# Substitutions in a minibinder against a DUF695 protein

Our target was a DUF695 domain-containing protein from Sphingomonadaceae, possibly just one domain of it. The site combined helical surface, a few strand residues and several loops, and the binder was an 82-residue minibinder with three helices. Every structure and every change in binding here came from computation, not from measurement.

The target sequence: MGFFDWFKRRVQPPAEAAPPPAPEVLEPDTPWRVGCGDDDVWMIDPEGVRRSVALADLFAIAIEASDTGTAGLDVWWLFYGEDEDLAFSAPLGAAGQAAMVARLSTLPGFRHDRLAEATESSDVDTFVLWQRPFD

The starting binder: MSLYESVKEFFEFAEKELSEEEMEELKEALDEFSEKYDEYMKNRAEMSPEDRKEAAKELNKQALSLIAEIAEKLYEKKQERQ

Co-folded model of the target and the binder:
């Protein structure tokens, strides 16, 4: 059982590993970073600005799908904080996204079915993935 | 970091949480994504800008679908523990 072996083969560059980036649409160097620690969820934008929401203040998490046309389907994480206000957004594919999603997916009531719907949508829409239960 | 690297990170995280059987169920989808990504990277220099955009769109959708599948399995594992 060697999915690590096939994974490593798929990821490895050719023997003449030239750097893959030229000015390209699919693999831009994306300076967006995201994460979720013990107590907060955060992002760092391309300008280096950090924004965060304490998990205790997090009101809702959503995905917004847009068809702006510059690179096809644009998909954004939306994080709503205090007073139900949008605290920040970050593009799907930001560095650190996998660990962030893994952490957030354990929140009681997180809607995995809505995340799947967002990945299949071709229309502009917003998919609420989680909303704070009433205390 | 690219969306491909995000899928890689998520898969490595899932391996720590999911059983070998559960990871095997994800294998076909991950193999398919990896093949299409490798093919795109080998051919992209010869593609028109329009063709690159369309190929990138499809790769992004497949990557997001993998992320959703893995997240769903992690959720199901959590339910079994409760």
């Amino acid at each position: 059982m060697g999915f690590f072996d096939w994974f490593k083969r798929r990821v490895q560059p050719p023997a003449e590993a030239a750097p893959p980036p030229a000015p390209e649409v699919l693999e831009p160097d994306t300076p967006w970073r995201v994460g979720c620690g013990d107590d907060d969820v955060w992002m760092i934008d391309p300008e280096g600005v950090r924004r965060s929401v304490a998990l205790a203040d997090l009101f809702a998490i959503a995905i917004e799908a847009s068809d702006t046309g510059t690179a096809g389907l644009d998909v954004w994480w939306l994080f709503y904080g205090e007073d139900e206000d949008l605290a920040f957004s970050a593009p799907l594919g930001a560095a650190g996204q996998a660990a962030m999603v893994a952490r957030l997916s354990t929140l009681p009531g997180f809607r995995h079915d809505r995340l799947a719907e967002a990945t299949e949508s071709s229309d502009v829409d917003t998919f609420v993935l989680w909303q704070r239960p009433f205390d | 970091m690219s969306l491909y690297e995000s899928v890689k990170e998520f898969f490595e995280f899932a391996e720590k949480e999911l059983s070998e059987e559960e990871m095997e169920e994800l294998k076909e989808a991950l193999d398919e994504f990896s093949e299409k990504y490798d093919e795109y990277m080998k051919n992209r220099a010869e593609m028109s800008p329009e063709d690159r955009k369309e190929a990138a769109k499809e790769l992004n959708k497949q990557a997001l679908s993998l992320i959703a599948e893995i997240a769903e399995k992690l959720y199901e594992k959590k339910q079994e523990r409760q």

Each candidate was built on the best design so far, the incumbent, and compared with it. The starting binder had no reliable pose on the target, so its contacts were unknown.

## p.Arg44Met and p.Tyr75Phe

We began by removing a charge from the binder's second helix and a hydroxyl from its third. Once both substitutions were made, the predicted interaction was about the same, and the incumbent stayed. The candidate also lacked a dependable pose.

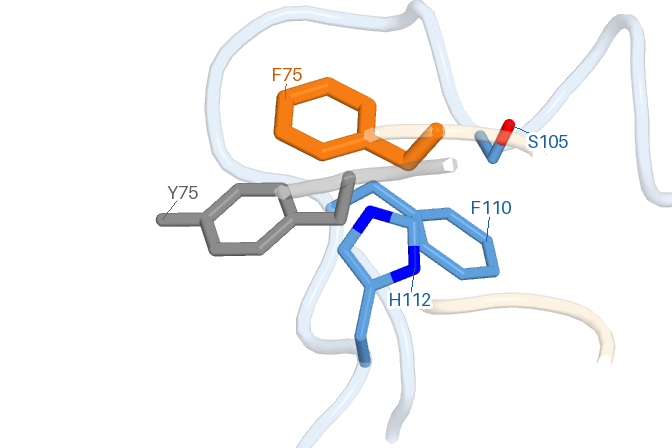
p.Tyr75Phe with target Ser105, Phe110 and His112; close-ups show the old side chain in gray, the new in orange and target residues in blue. In every panel, a dashed line is a polar contact in that particular model; the text follows the consensus of the predictions, so the two can differ.

## p.Leu64Tyr and p.Ser65Lys

Here, neighbors in the third helix grew larger, one becoming aromatic and the other positive. Think of the pair as a downgrade to predicted binding. With the pose unresolved, neither substitution could be singled out.

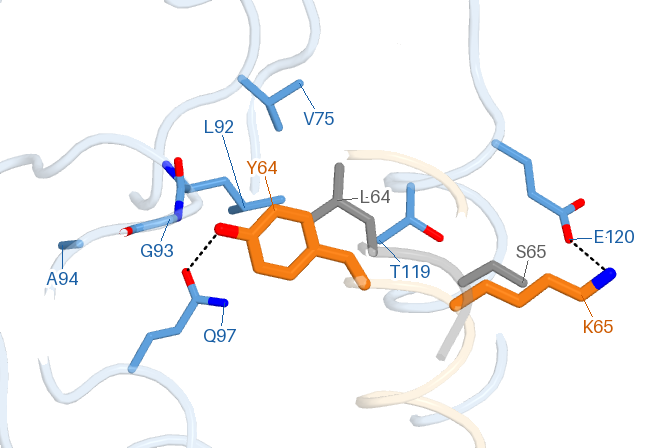
p.Leu64Tyr and p.Ser65Lys with target residues including Leu92, Gln97 and Thr119.

## p.Ala71Tyr

A small methyl group in the third helix gave way to a phenol ring. The binder with p.Ala71Tyr was expected to bind less avidly than the incumbent. Bulk may have been unwelcome, but there were no trustworthy contacts to show it.

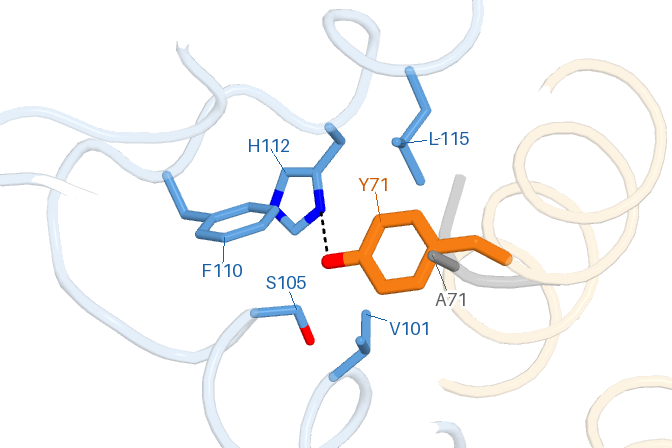
p.Ala71Tyr with target residues including Val101, Ser105 and His112.

## p.Glu9Gly

This candidate stripped an acidic side chain from the first helix. The expected effect on affinity was essentially none. Glycine usually costs helix stability, but no penalty showed in this still unplaced binder, and the incumbent remained.

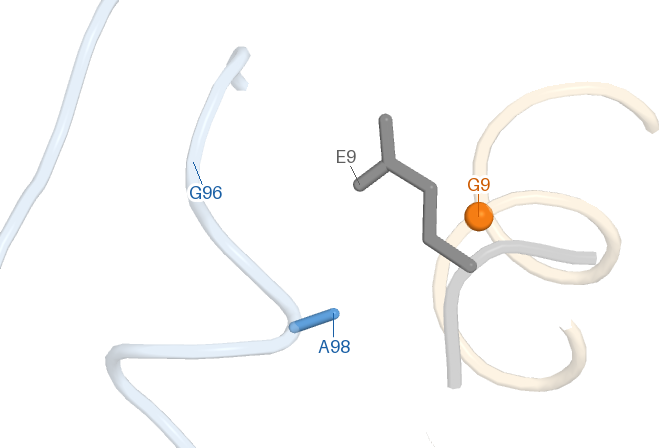
p.Glu9Gly with target Gly96 and Ala98.

## p.Lys27Tyr and p.Tyr40Lys

Within the second helix, a lysine and a tyrosine traded places. Once they did, the modelled interaction was undermined. The position on the target remained uncertain, so contacts offered no explanation.

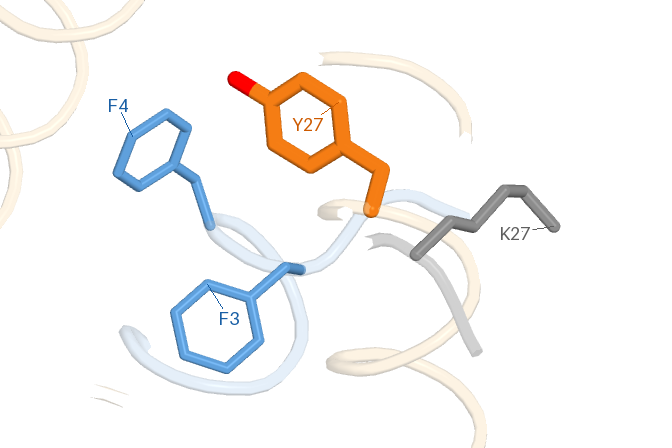
p.Lys27Tyr with target Phe3 and Phe4, the old binder laid onto the new pose.

## p.Met1Leu, p.Ser6Val, p.Asp38Gln and p.Ala71Gln

These substitutions altered the binder's amino terminus and all three helices, removing a hydroxyl and an acid along the way. The set was a downgrade to predicted binding. No credible pose emerged, and the loss belonged to the group as a whole.

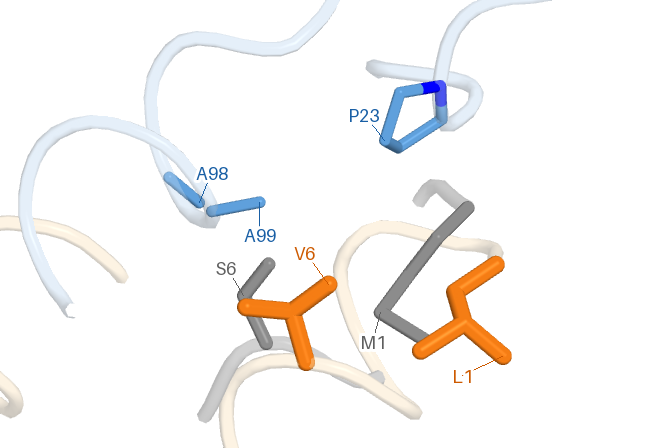
p.Met1Leu and p.Ser6Val with target Pro23, Ala98 and Ala99, the old binder laid onto the new pose.

## p.Ala56Gly

Next, the third helix lost a single methyl group. This binder was predicted to bind about as avidly as the incumbent. It too found no settled position, and the substitution was not kept.

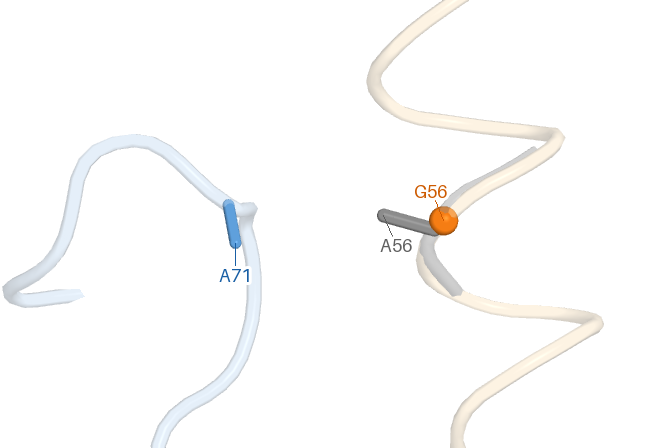
p.Ala56Gly with target Ala71, the old binder laid onto the new pose.

## p.Glu9Gln, p.Phe11Met, p.Glu24Asp and p.Leu64Val

The first helix lost a charge and a ring, while a side chain in each of the other helices was shortened. The computed effect on affinity was detrimental. Valine and aspartate are poorer helix formers than the residues they replaced, but without a clear pose the cause stayed open.

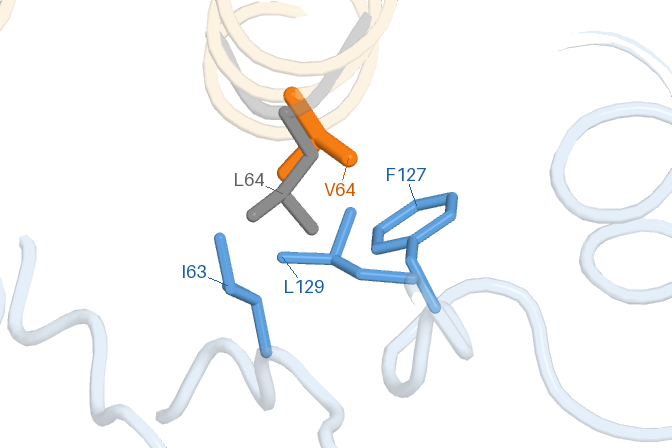
p.Leu64Val with target Ile63, Phe127 and Leu129, the old binder laid onto the new pose.

## p.Ser2Asn, p.Glu54Arg, p.Glu72Gln and p.Tyr75His

One substitution fell in the binder's opening loop and three in its third helix, all at positions with no known partners. Once they were made, the predicted interaction was strengthened, and this candidate became the incumbent.

Now we had a pose to read. Binder His75 rested against target His112, which binder Gln72 also brushed. Binder Asn2 grazed target Glu27, Asp29 and Gly93, while Arg54 had no consistent partner. Shedding negative charge may have suited a site with several acidic residues, though no single substitution could claim the gain.

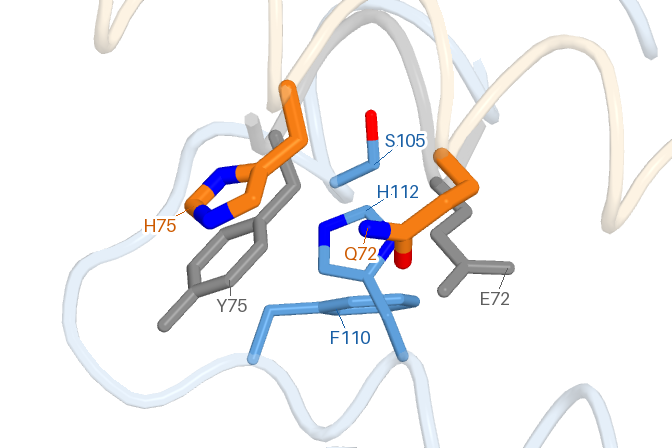
p.Tyr75His and p.Glu72Gln with target Ser105, Phe110 and His112.

## p.Glu9Asp

Binder Glu9, in the first helix, lay against target Ala98, and this substitution shortened it while keeping its charge. Think of it as a downgrade to modelled binding. The pose became unreliable again. Aspartate perhaps lacked the reach for that contact; glycine had been tolerated here, but before there was a defined contact to lose.

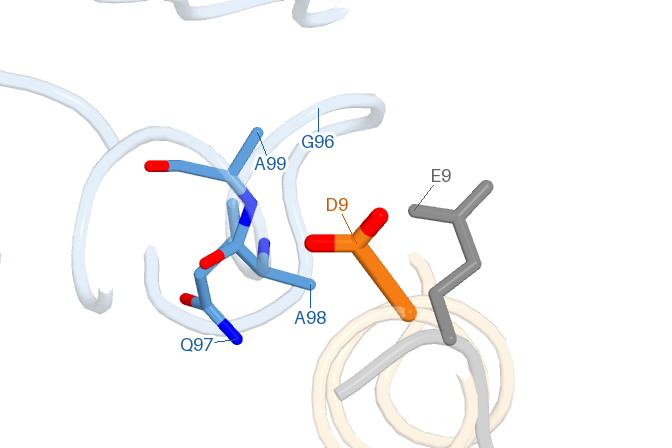
p.Glu9Asp with target Gly96 through Ala99, the variant laid onto the earlier design's pose.

## p.Lys61Asn

Binder Lys61, in the third helix, only skimmed target Thr119, Glu120 and Ser121. With asparagine there, the binder was expected to bind less avidly than the incumbent. It no longer had a dependable placement. A long, positive side chain near Glu120 may have mattered more than those light contacts suggested.

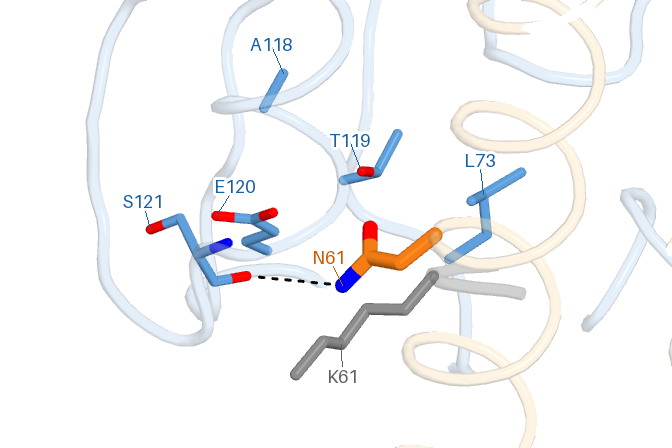
p.Lys61Asn with target Leu73 and Ala118 through Ser121.

## p.Met1Asp, p.Ser6Phe, p.Glu9Ala and p.Ala71Gly

All four original residues touched the target. Met1 shared a backbone hydrogen bond with target Thr30 and leaned on Ala95. Ser6 sat against target Gly93 and hydrogen-bonded to Gln97, Glu9 met target Ala98, and binder Ala71 grazed target Ser105 and His112.

The predicted effect on affinity was severely detrimental. No reliable pose survived. A bulky ring at position 6 might have crowded the target loop, but too much changed at once to assign the damage.

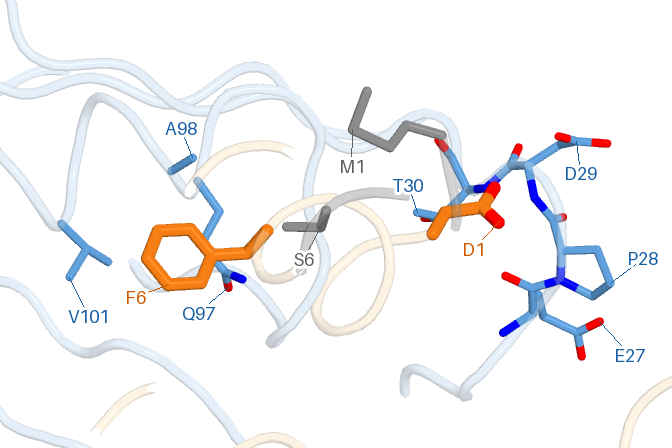
p.Ser6Phe and p.Met1Asp with target residues including Asp29, Thr30 and Gln97, the variant laid onto the earlier design's pose.

## p.Leu3Phe

Binder Leu3, early in the first helix, nestled against target Leu26 and Leu92. Once it became phenylalanine, the modelled interaction was strengthened, giving us a new incumbent.

The pose shifted, and the ring lay against target Gly93 and Gln97. Binder Tyr40 gained a hydrogen bond to target Glu27, while binder Lys57 gained one to the backbone of Gly72, along with a salt bridge to Asp74. Binder Met1 left Ala95, and Ser6 let go of Gly93 and Gln97. The benefit plausibly came from reseating the whole binder as much as from the ring itself.

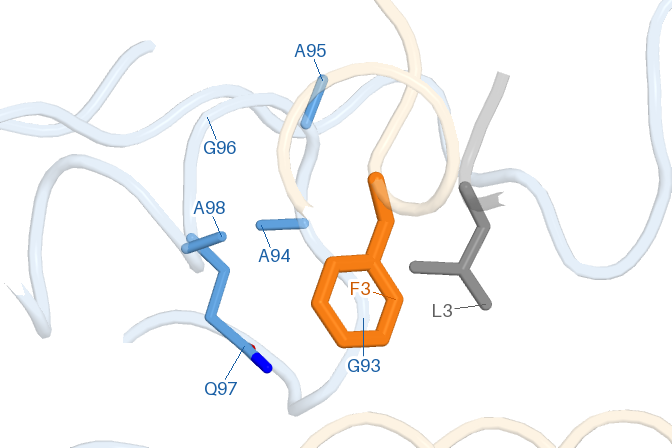
p.Leu3Phe with target Gly93 through Ala98, the old binder laid onto the new pose.

## p.Ser6Glu

Binder Ser6 now hydrogen-bonded to the backbone of target Ala98, and this candidate offered a longer, acidic side chain instead. It was an upgrade to predicted binding and was carried forward.

The pose moved again. Glu6 lay against target Gly96 and hydrogen-bonded to the backbone of Gly96, Gln97 and Ala98, where a loop ran into a helix. The first turn of a helix exposes backbone NH groups, and a carboxylate probably capped them better than a short hydroxyl could.

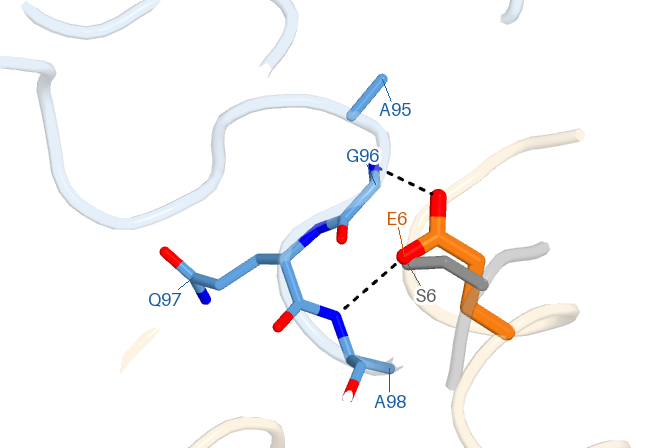
p.Ser6Glu with target Ala95, Gly96, Gln97 and Ala98.

## p.Phe3Met

Binder Phe3 was resting on target Gln97 when its ring was exchanged for a flexible thioether chain. This binder was predicted to bind more avidly than the incumbent, and it took over.

Met3 settled against target Pro28 and made a backbone-to-backbone hydrogen bond with it. Leucine, phenylalanine and methionine are all hydrophobic, so the difference was probably one of shape, with unbranched methionine letting the binder's tip fit against this loop.

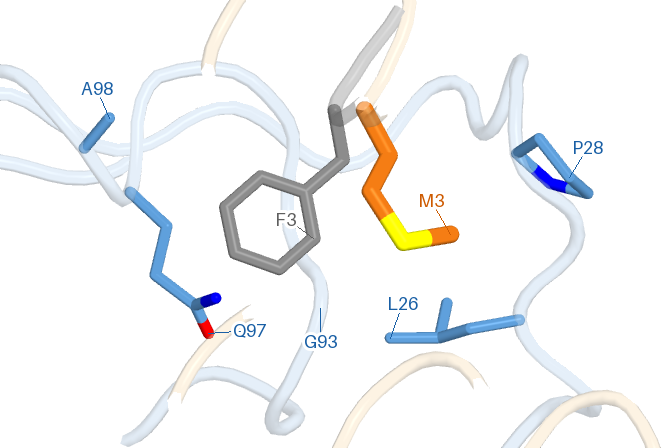
p.Phe3Met with target residues including Leu26, Pro28 and Gln97.

## p.Glu6Arg, p.Arg54Lys, p.Lys61His and p.Ala71Asp

Binder Glu6 lay against target Ala95 and Gly96, hydrogen-bonding to the backbone of Gly96 and Gln97. Arg54 leaned on target Ala71, and Lys61 hydrogen-bonded to the backbone of Ser121. The binder's own Ala71 lightly touched target Val101, Ser105 and His112.

The computed effect on affinity was strongly detrimental. The pose could no longer be trusted. Arginine cannot accept hydrogen bonds from backbone NH groups as glutamate does, and histidine lacks lysine's reach. Both were plausible causes, but neither was tested alone.

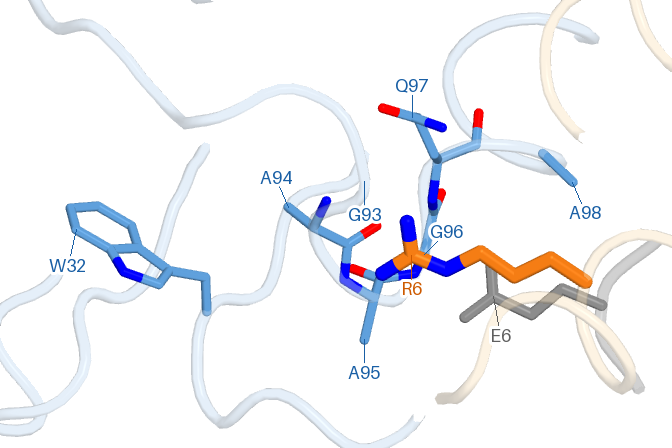
p.Glu6Arg with target Trp32 and Gly93 through Ala98, the variant laid onto the earlier design's pose.

## p.Ala56Leu

Binder Ala56, in the third helix, made only glancing contact with target Leu26. Once it became leucine, the predicted interaction was roughly preserved, and the incumbent stayed.

Leu56 reached target Val25 and Glu27. Elsewhere, binder Phe10 met target Ala98, Glu50 hydrogen-bonded to target Thr70, and Ile67 met target Gln97. So we saw added contacts without a better prediction, and the contacts did not explain why.

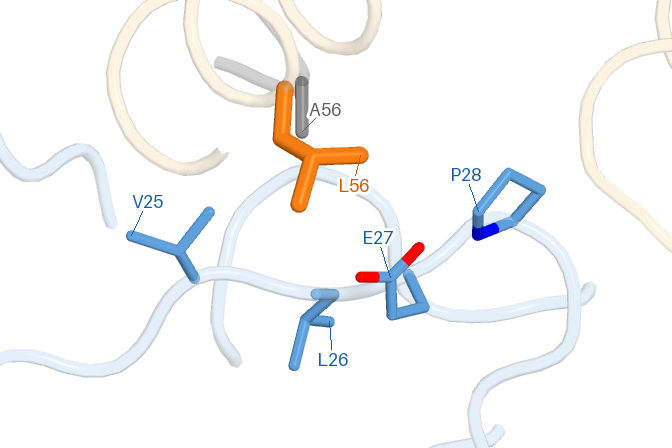
p.Ala56Leu with target Val25, Leu26, Glu27 and Pro28.

## p.Ala56Gly and p.Ala63Asn

Binder Ala56 still grazed target Leu26, while Ala63, farther along the helix, had no lasting partner. Think of this pair as an upgrade to modelled binding; it became the incumbent.

Gly56 brushed target Pro28, and Asn63 brushed target Gln97. Binder Glu50 came to rest on target Ala71 and Ile67 on Gln97, while Glu6 lost its packing on Gly96 and its hydrogen bond to Gln97. The helix may have settled slightly differently. Glycine alone had been neutral, but in the starting binder, so the credit here could not be divided.

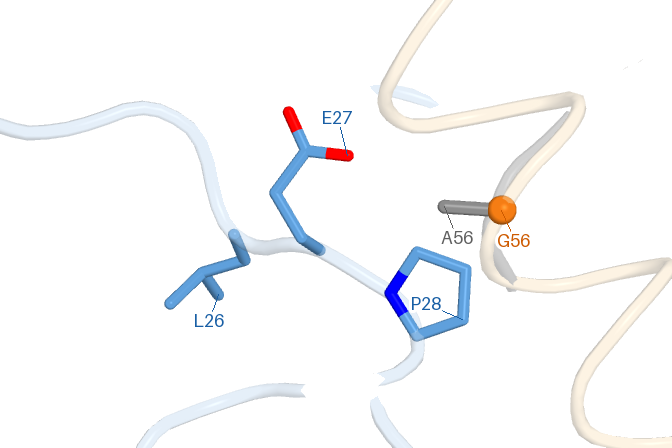
p.Ala56Gly with target Leu26, Glu27 and Pro28.

## The resulting design

That candidate was the best overall, with a confidently modelled interface and far better predicted binding than the start. It carried p.Ser2Asn, p.Leu3Met, p.Ser6Glu, p.Glu54Arg, p.Ala56Gly, p.Ala63Asn, p.Glu72Gln and p.Tyr75His.

Its sequence: MNMYEEVKEFFEFAEKELSEEEMEELKEALDEFSEKYDEYMKNRAEMSPEDRKRAGKELNKQNLSLIAEIAQKLHEKKQERQ

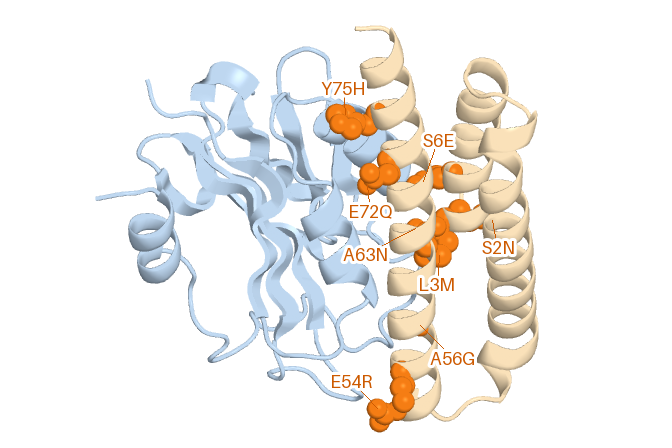
The whole final complex, with the target pale blue, the binder pale orange and side chains that differ from the start as orange spheres.

## What this target wanted

The predictions favored a hydrophobic center on the binder's third helix. Leu64 sat among target Trp77, Leu92, Gln97, Leu115 and Thr119, with binder Ile67 against Gln97, Ala98 and Val101, and binder Ala68 against Leu115. From the first helix, Phe10 covered target Ala102, and at the edge binder His75 met target His112.

Around that center, the models favored polar side chains matched to the target's loops and acids. Binder Lys57 paired with target Asp74 and bonded to the backbone of Thr70, Gly72 and Leu73, while Lys61 reached the backbone of Ser121 and Asn60 that of Leu92. Binder Tyr40 and Arg44 held target Glu27, and Tyr37 held Asp29. Many of these positions were never varied alone, so their support was structural.

The clearest predicted preferences were for a flexible hydrophobic methionine at binder position 3, against target Pro28, and a glutamate at position 6, accepting a hydrogen bond from the backbone of target Gly96. The predictions argued against shortening Glu9 to aspartate or Lys61 to asparagine, and saw no benefit in extra bulk at position 56. More tentatively, they discouraged aromatic or positive residues at position 6 and replacing binder Leu64 or Ala71, since that evidence came from grouped substitutions or uncertain poses.